User: How does a small protein grip a site that mixes charged side chains with aromatic and aliphatic ones? The target is a serine hydrolase-like protein from Thoracicalcarea, and the binder is a 92-residue minibinder.

Target sequence: MHYLFNGFYRLAPVRTLQIKTYIRRMSTIREIEIPVPWGHIAGRESGPADGRPLLMLHGWLDNCGTYEAIQTHLPPTYRCVNIDLPGHGRSSHLPPGPMIGSAIALGTYVVRMVRDHYGWSRFSIMGHSMGSGVGVLYAACFPEDVASLTILDLVKFITRPVEQHPANAREAVLSYLEVQRKMTTNERPQYTYEALQQRLISVLGGDMDATAADALLARGARRNPDTGLYESTYDLRLRTRTFQSMDFVGWREFASRLRCRLLLVLAEQGGTWISAEEEEAEAIQTYRQAVPELRLERLPGGHHVHLTHPERVLPIINEFLTAEPDTAAVTAAAATGRSGL

Starting binder: GFEEIFNFLKKMFEDDDDFVPPMYSPDGYWDLKNLMKKIGDDKEKFAKMVDEIEKNADKDKEEIVKKLRKKFGLSYGEARQLLNFVKAYRKQ

Predicted complex (target, then binder):
């Protein structure tokens, strides 16, 4: 209501109609739970129920709070479904026992489950960091489903030369066993809330502040009733090394299959310490050759620039999303009242 | 300086806790963790690694990675992450 105050003052004579129209553009957040075989996928939804679907995917060990600064400011024609990926935030952990293997692969399966739950024939994806890796894999596997992909600050996920895959697999086994031992003790490190804030704020190369830290901690930490201190909420198996590595050629094959419009937003002080510069340039060229439209934006800020400086990102995202063409398939399906799948 | 980078990395892995700094993969986390195990408390060894990166800053990154692996016995992942981390730190 509050930032609308000036606009509504100027339009007071037509208050009722303009308020309803404006409220629809300033949609509220709704908590959601989507059933999956092992429990549920939690999240935050905004926008009209009949809006254009946008699935929002956070990064490794984050949660849907990463989008707190932008979700309600995305174009009012979009239905924004902002989820906690499996094992993150308020989403169910996997059943005890098995290795996760690959958080990105698991996230990709969950995108399909979410798409099926809502019956979407075509939707857009926004991914931050690891969540963009999920988006790329899904859009490569199901290019017919994805209208557009927005990548926030990760050109591509880590790849390894093939000769290193056996050593990486060895380390994945060992890291799982280390994490499994911690899980069997049922003890998680305990922190004061202020200590958690400082851990997030103090990250080298980040520009996190207390407000941004609080957005992540709202679903990333819980109070332990026995100690009165706080502990993490994520499934500890998410910390295990990826067993089945991908090399750059393998990644390039997936990326070459994209057919959506693509927005790539890179933070100048962001995640460059994960990828080599030459792989980054070749990855961008792969995207450019594959997609009908690539928009590349570089801007000042850290890895969470969309959370800490939404004003730098929102104009770019909103122009890209608003430019998405309407499709006759969506209109035809709504008009007939039948699934055209 | 180099001592600040070393102290930052040591502190990042000092406690074996479940609240790690924002990173975008478990593989990157494990590469840095394994690197710090190999260095231990040897600040001089770390300084030499950073010096090798700095004096070869204009060379191809795969060449630098090969030199780091040969000279310091690093895995590919460890050498690549160290290189990327030092370059990101210098951009700060």
């Amino acid at each position: 209501m509050h930032y609308l105050f000036n606009g509504f003052y100027r339009l007071a004579p037509v208050r009722t109609l303009q308020i309803k129209t404006y409220i629809r553009r300033m949609s509220t957040i709704r908590e959601i739970e989507i059933p999956v075989p092992w429990g549920h996928i939690a999240g935050r939804e905004s926008g009209p129920a009949d809006g254009r679907p946008l699935l929002m995917l956070h990064g490794w060990l984050d949660n849907c709070g990463t989008y707190e600064a932008i979700q309600t400011h995305l174009p009012p024609t979009y239905r924004c479904v902002n989820i906690d990926l499996p094992g993150h935030g308020r989403s169910s952990h996997l059943p005890p026992g098995p290795m996760i293997g690959s958080a990105i692969a698991l996230g990709t399966y969950v995108v399909r489950m979410v798409r099926d739950h809502y019956g979407w024939s075509r939707f857009s994806i926004m991914g931050h960091s690891m969540g963009s890796g999920v988006g790329v894999l899904y859009a490569a596997c199901f290019p017919e489903d994805v209208a557009s992909l927005t990548i926030l600050d990760l050109v591509k996920f880590i790849t390894r030369p093939v000769e290193q895959h056996p050593a990486n697999a060895r380390e994945a086994v060992l890291s799982y066993l280390e994490v499994q031992r911690k899980m069997t003790t049922n003890e998680r490190p305990q922190y004061t809330y202020e200590a958690l804030q400082q851990r997030l704020i103090s990250v080298l190369g980040g520009d996190m502040d207390a407000t941004a830290a609080d957005a992540l901690l709202a679903r990333g930490a819980r109070r332990n009733p026995d100690t009165g201190l706080y502990e993490s909420t994520y499934d500890l198996r998410l910390r295990t090394r990826t067993f089945q590595s991908m090399d750059f050629v393998g990644w390039r094959e997936f990326a070459s299959r994209l057919r959506c419009r693509l927005l790539l937003v890179l933070a100048e002080q962001g995640g460059t310490w994960i990828s080599a510069e030459e792989e980054e340039a070749e990855a961008i060229q792969t995207y450019r050759q594959a997609v009908p439209e690539l928009r590349l934006e570089r801007l000042p800020g850290g890895h969470h620039v969309h959370l800490t400086h939404p004003e730098r990102v929102l104009p770019i995202i909103n122009e890209f999303l608003t430019a998405e063409p309407d499709t006759a398939a969506v209109t035809a399906a709504a008009a007939t009242g039948r699934s055209g799948l | 300086g180099f001592e600040e980078i070393f102290n930052f990395l040591k502190k990042m892995f000092e406690d074996d806790d479940d609240f790690v700094p924002p990173m975008y993969s478990p593989d990157g986390y494990w590469d840095l963790k394994n690197l710090m195990k190999k260095i231990g408390d040897d600040k001089e060894k770390f300084a030499k690694m950073v010096d090798e990166i700095e004096k070869n800053a204009d060379k191809d990154k795969e060449e630098i990675v090969k030199k780091l692996r040969k000279k310091f016995g690093l895995s590919y992942g460890e050498a690549r992450q160290l290189l990327n981390f030092v370059k990101a730190y210098r951009k700060q």

Model: It has to cover nonpolar surface while finding partners for the polar groups it takes away from water. All structures and binding outcomes here are computed, and none has been tested experimentally. Each design is built on the incumbent, the best binder so far, and compared with it.

User: What happens with F8L, D17K, F19L and K61R?

Model: Predicted binding is essentially unchanged. In the binder's loop after helix 1, Lys17 gives up the aspartate's salt bridge to target Arg199, while Leu19 keeps most of the phenylalanine's neighbours, including target Tyr191 and Leu196. Leu8 in helix 1 loses target Leu204, and position 61 in helix 4 moves from target Glu277 to Ala276. The starting binder remains the incumbent.

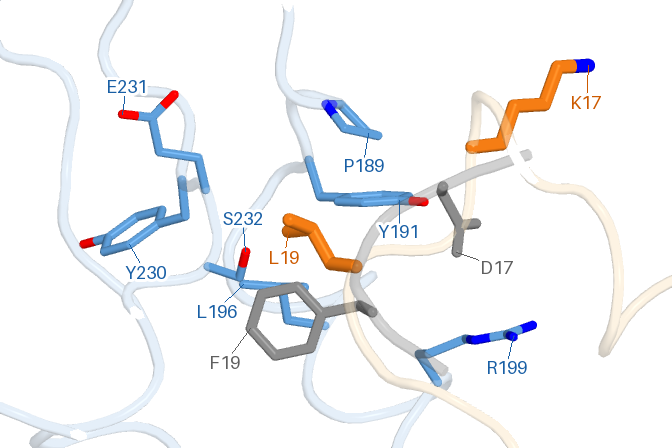
F19L and D17K near target Tyr191, Leu196 and Arg199, with old side chains gray, new ones orange and target residues blue. These views use one predicted model apiece and draw its polar contacts as dashes; only those that persist from model to model count as bonds in the text.

User: And D16E, D17Q and D18L, in that same loop?

Model: They are predicted to be roughly neutral and are not kept. The binder loses its salt bridges from Asp16 to target Lys182 and from Asp17 to Arg199, and Leu18 only grazes target Pro189. Gln17 retains a backbone hydrogen bond to target Arg239. These particular charges appear dispensable.

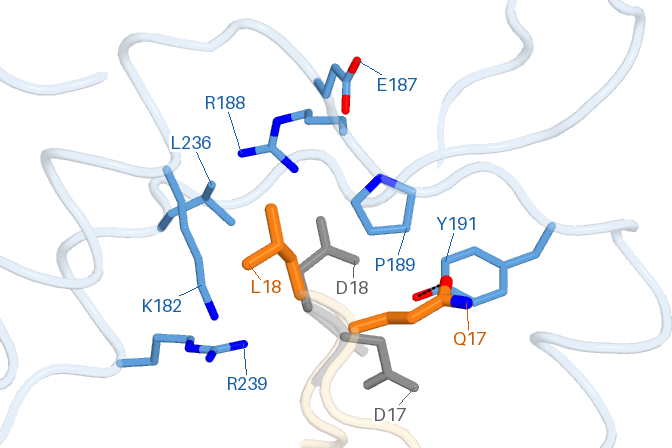
D18L and D17Q beside target Pro189, Tyr191 and Arg239.

User: What about P26L and D27L in helix 2, with Y76L in helix 5?

Model: The modelled interaction gets weaker, so the incumbent stays. Binder Asp27 forms a salt bridge with target Arg241 and hydrogen bonds with Thr242; leucine can do neither and lies against target Trp273 instead. Position 26 leaves target Trp60 for Leu154, Ile274 and His303, and Leu76 loses the tyrosine's contact with target Pro161. The new nonpolar contacts seem a poor exchange.

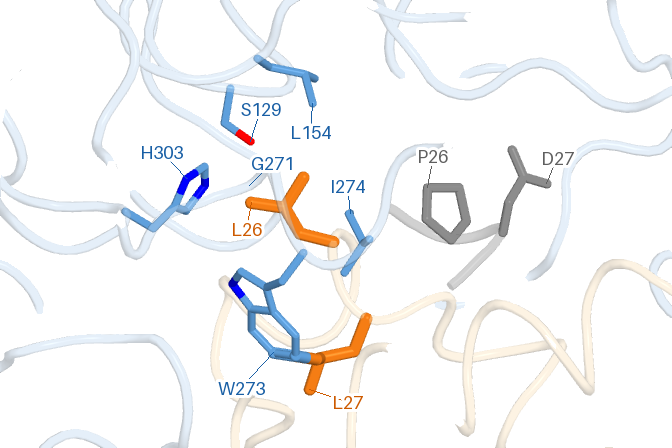
P26L and D27L near target Leu154, Trp273 and Ile274, with the old binder overlaid on the new pose.

User: How do D27E, L32D and K61R fare?

Model: Predicted affinity falls, and they are dropped. The binder shifts, and Glu27 reaches target Ile158 and Arg160, keeping a hydrogen bond to Thr242 but missing Arg241. Arg61 now bonds to the backbone of target Glu268. The longer acid may fit poorly, but Asp32, which has no stable target contact, could also disturb helix 2.

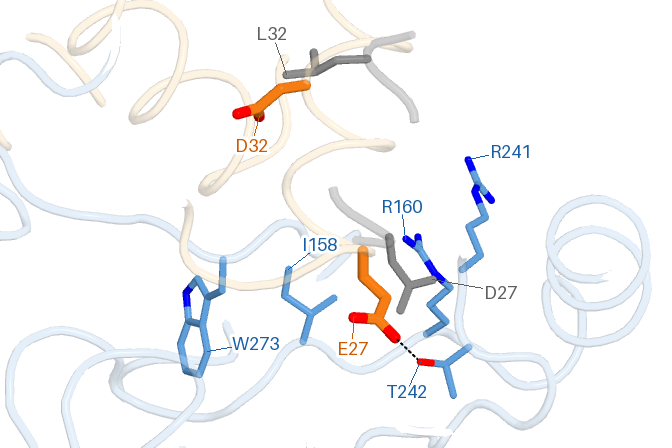
D27E and L32D with target Arg160, Arg241 and Thr242.

User: Take D18E, D31N, Q81G and F85H.

Model: Predicted binding is reduced, and none carries forward. In helix 2, binder Asp31 pairs with target Arg160 and Arg241, whereas uncharged Asn31 offers only a hydrogen bond to Arg241. Binder Asp27 also loses its salt bridge. In helix 5, His85 gives up target Leu204, and Gly81 may loosen the helix. Glu18 makes backbone hydrogen bonds to target Tyr234 and Arg239. No single cause can be separated out.

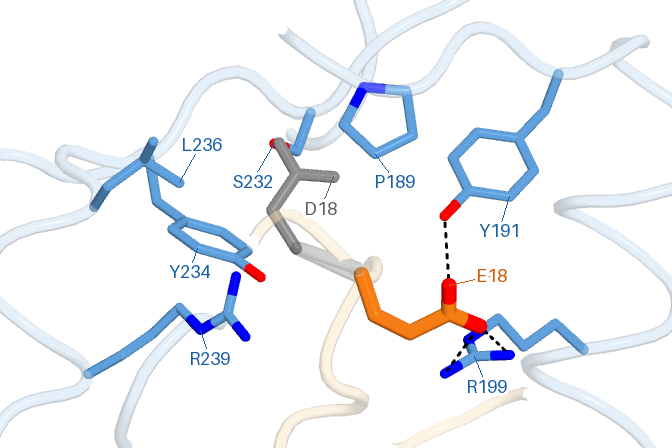
D18E among target Pro189, Tyr234 and Arg239.

User: What do D18N, L32Y and Y89R do?

Model: They leave predicted affinity about level and are not adopted. Binder Asn18 still touches target Pro189 but loses Leu236 and Tyr234. Binder Asp16 takes over the salt bridge to target Arg199 from Asp17, suggesting that neighbouring acids can cover for each other. Positions 32 and 89 make no lasting target contact before or after.

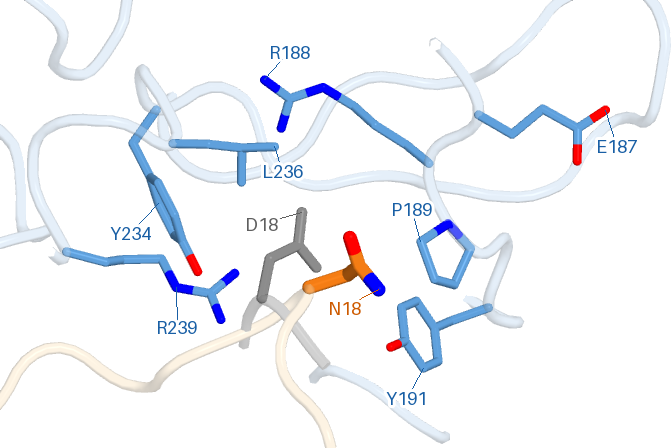
D18N near target Pro189, Tyr234 and Leu236.

User: And D18R, N84D, Y89V and K91Q?

Model: Predicted binding is again about unchanged, so the incumbent stands. Binder Arg18 moves from target Pro189 and Leu236 to Tyr191, so even a reversed charge seems tolerable there. In helix 5, Asp84 stays against target Trp273 without the asparagine's hydrogen bond to its backbone. Val89 and Gln91 have little or no target contact.

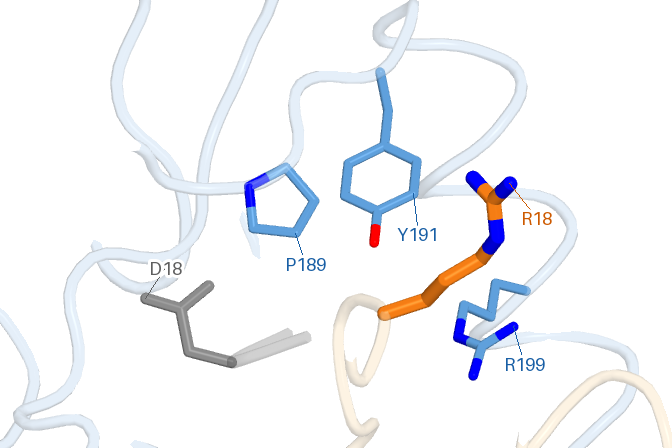
D18R by target Pro189, Tyr191 and Arg199, with the old binder overlaid on the new pose.

User: What comes of F8Y, Y24R, S25Y and N34Y?

Model: The set is predicted to be deleterious and is discarded. Binder Tyr8 adds a hydrogen bond to the backbone of target Ser202, Tyr25 meets Phe157 and Ile158, and Tyr34 meets Glu171. Arg24, in the loop before helix 2, keeps target His303 but loses Gly271 and Ile274. Meanwhile, binder Asp27 switches its salt bridge from target Arg241 to Arg160, which may offset the added contacts.

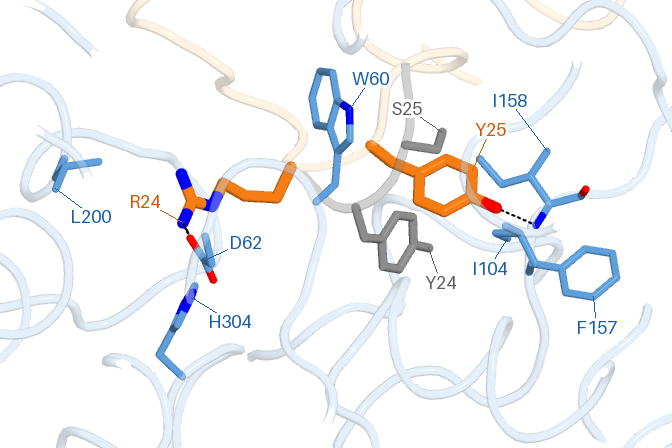
Y24R and S25Y near target Trp60, Phe157 and Ile158.

User: How about D15Y, Y29D and Y76T?

Model: Predicted affinity falls sharply, and the binder can no longer be placed reliably. In the incumbent, which stays, Tyr29 of helix 2 rests on target Trp60 and hydrogen bonds to Arg239, Tyr76 touches Pro161 and Gln164, and loop residue Asp15 has no consistent partner. Replacing a ring with a charge beside Trp60 is a plausible cause, but there are no trustworthy new contacts to check.

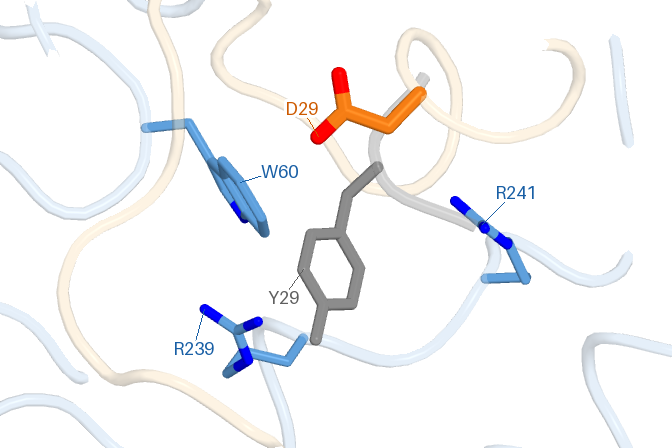
Y29D with target Trp60, Arg239 and Arg241.

User: What is the result for P26V, D31P and G77L?

Model: The modelled interaction weakens, and these are set aside. Binder Val26 keeps target Trp60, and Leu77 in helix 5 leans on target Arg160. Pro31, however, cannot make the aspartate's salt bridges, and binder Asp27 loses its bonds to target Arg241 and Thr242. Lacking an amide hydrogen, proline may also distort helix 2.

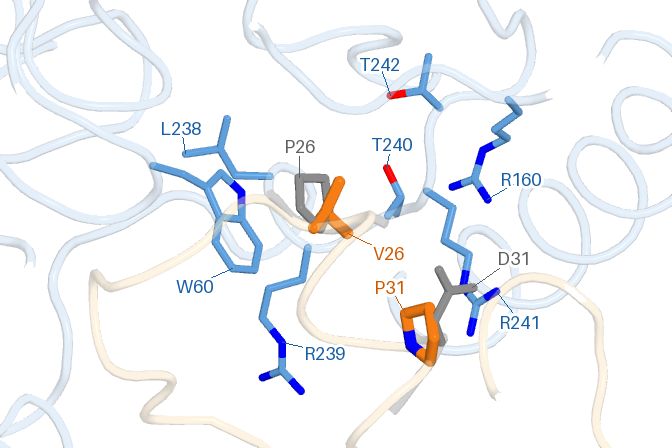
P26V and D31P facing target Trp60, Arg160 and Arg241.

User: And F19S alone?

Model: Predicted binding is improved, making this the new incumbent. Binder Phe19 lies among target Tyr191, Leu196, Leu217 and Ser232. Serine gives up the leucines, keeps Tyr191, and hydrogen bonds to target Arg199 and, through backbone, Ser232. Since the earlier Leu19 design was neutral, a small polar group may suit this spot better than a hydrophobe. Here the single mutation earns the credit.

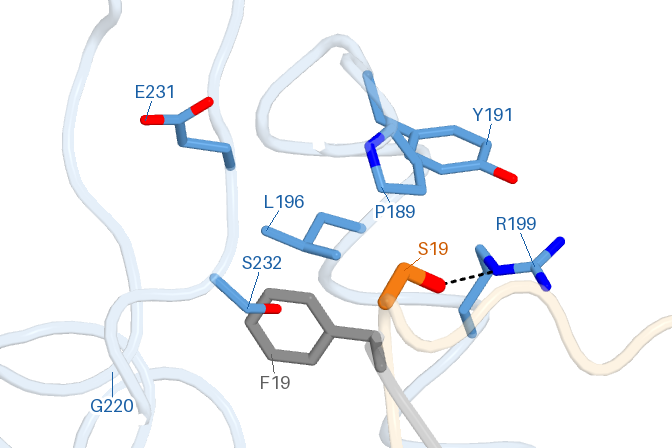
F19S among target Tyr191, Leu196, Arg199 and Ser232.

User: What about M23F, Y24G and R80Y?

Model: Predicted affinity rises, and all three join the incumbent. Binder Phe23 contacts both target Trp60 and Trp273, where methionine now reaches only Trp273. Gly24 gives up the tyrosine's contacts with target Val203, His303 and His304, perhaps letting the loop settle. In helix 5, Tyr80 keeps target Ala276 and adds a hydrogen bond to the backbone of Glu278. Their individual shares are unknown.

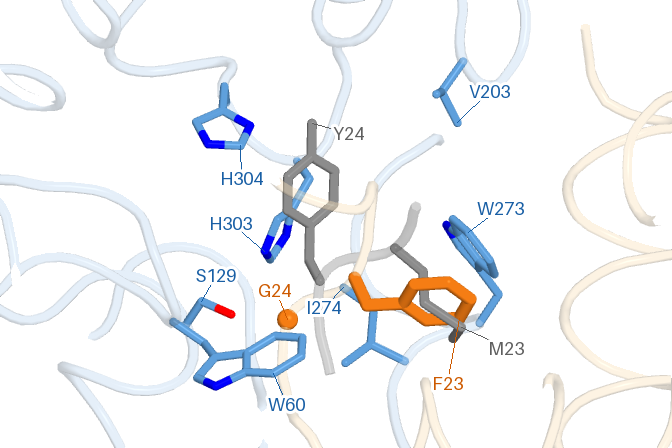
Y24G and M23F near target Trp60, Trp273 and His303.

User: How do G28V, D60L, K61T and Y89W compare?

Model: Together they are predicted to be beneficial and become the incumbent. Just before helix 4, binder Leu60 contacts target Glu278, where the aspartate had no stable partner. Thr61 hydrogen bonds to Glu278 and touches Ala276, whereas lysine only brushed Glu277. Removing an acid near these glutamates plausibly helps. Binder Val28 in helix 2 makes only glancing contacts, and Trp89 covers target Leu204 as the tyrosine does in the previous incumbent. Binder Phe23 trades its tryptophan packing for a backbone hydrogen bond to target Trp273.

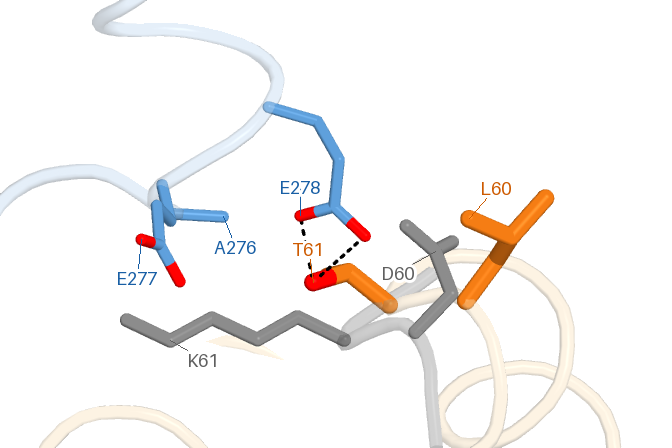
K61T and D60L beside target Ala276, Glu277 and Glu278.

User: And the loop mutations V20A, P21Q and P22M?

Model: Predicted binding is virtually unchanged, so they are not kept. Binder Ala20 trades target Leu61, Leu200 and Tyr234 for Trp60. Gln21 leaves target Trp60 and Arg239 but hydrogen bonds to Asp62 and the Leu61 backbone. Met22 keeps target Val203 and adds Leu204. Gains and losses appear to balance.

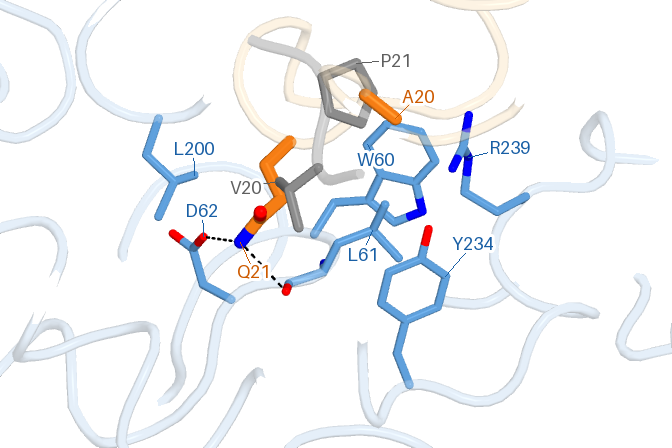
P21Q and V20A near target Trp60, Leu61 and Asp62.

User: Which design is best overall?

Model: The one carrying F19S, M23F, Y24G, G28V, D60L, K61T, R80Y and Y89W. Its predicted binding is greatly improved over the start, and its interface is modelled with confidence.

Final binder: GFEEIFNFLKKMFEDDDDSVPPFGSPDVYWDLKNLMKKIGDDKEKFAKMVDEIEKNADKLTEEIVKKLRKKFGLSYGEAYQLLNFVKAWRKQ

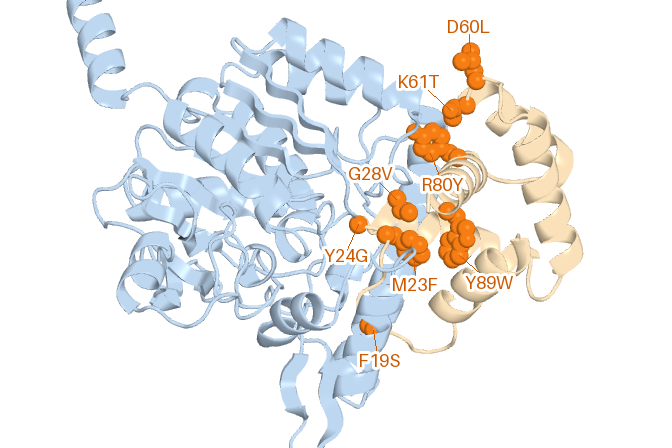
The final complex, with the target pale blue, the binder pale orange and side chains that differ from the start as orange spheres.

User: What does this target want from a binder?

Model: The predictions favor a helix 2 with aspartates at binder positions 27 and 31, facing target Arg241, Thr242 and Arg160. Beside them, aromatic Tyr29 covers target Trp60, and Trp30 lies along Thr240 and Arg241. The preceding loop does best with a small polar residue at 19, while the acids at 16 to 18 appear replaceable.

Other favored features arrived in groups, so their separate worth is uncertain: binder Phe23 with Gly24, uncharged Leu60 and Thr61 against target Glu278, Tyr80 by target Ala276, and Trp89 joining Phe85 on target Leu204.

The predictions argue against putting a charge at binder position 29, proline at 31, or anything that separates binder Asp27 from target Arg241. Every design with a placeable pose and reduced predicted binding loses that salt bridge, even when it gains contacts elsewhere.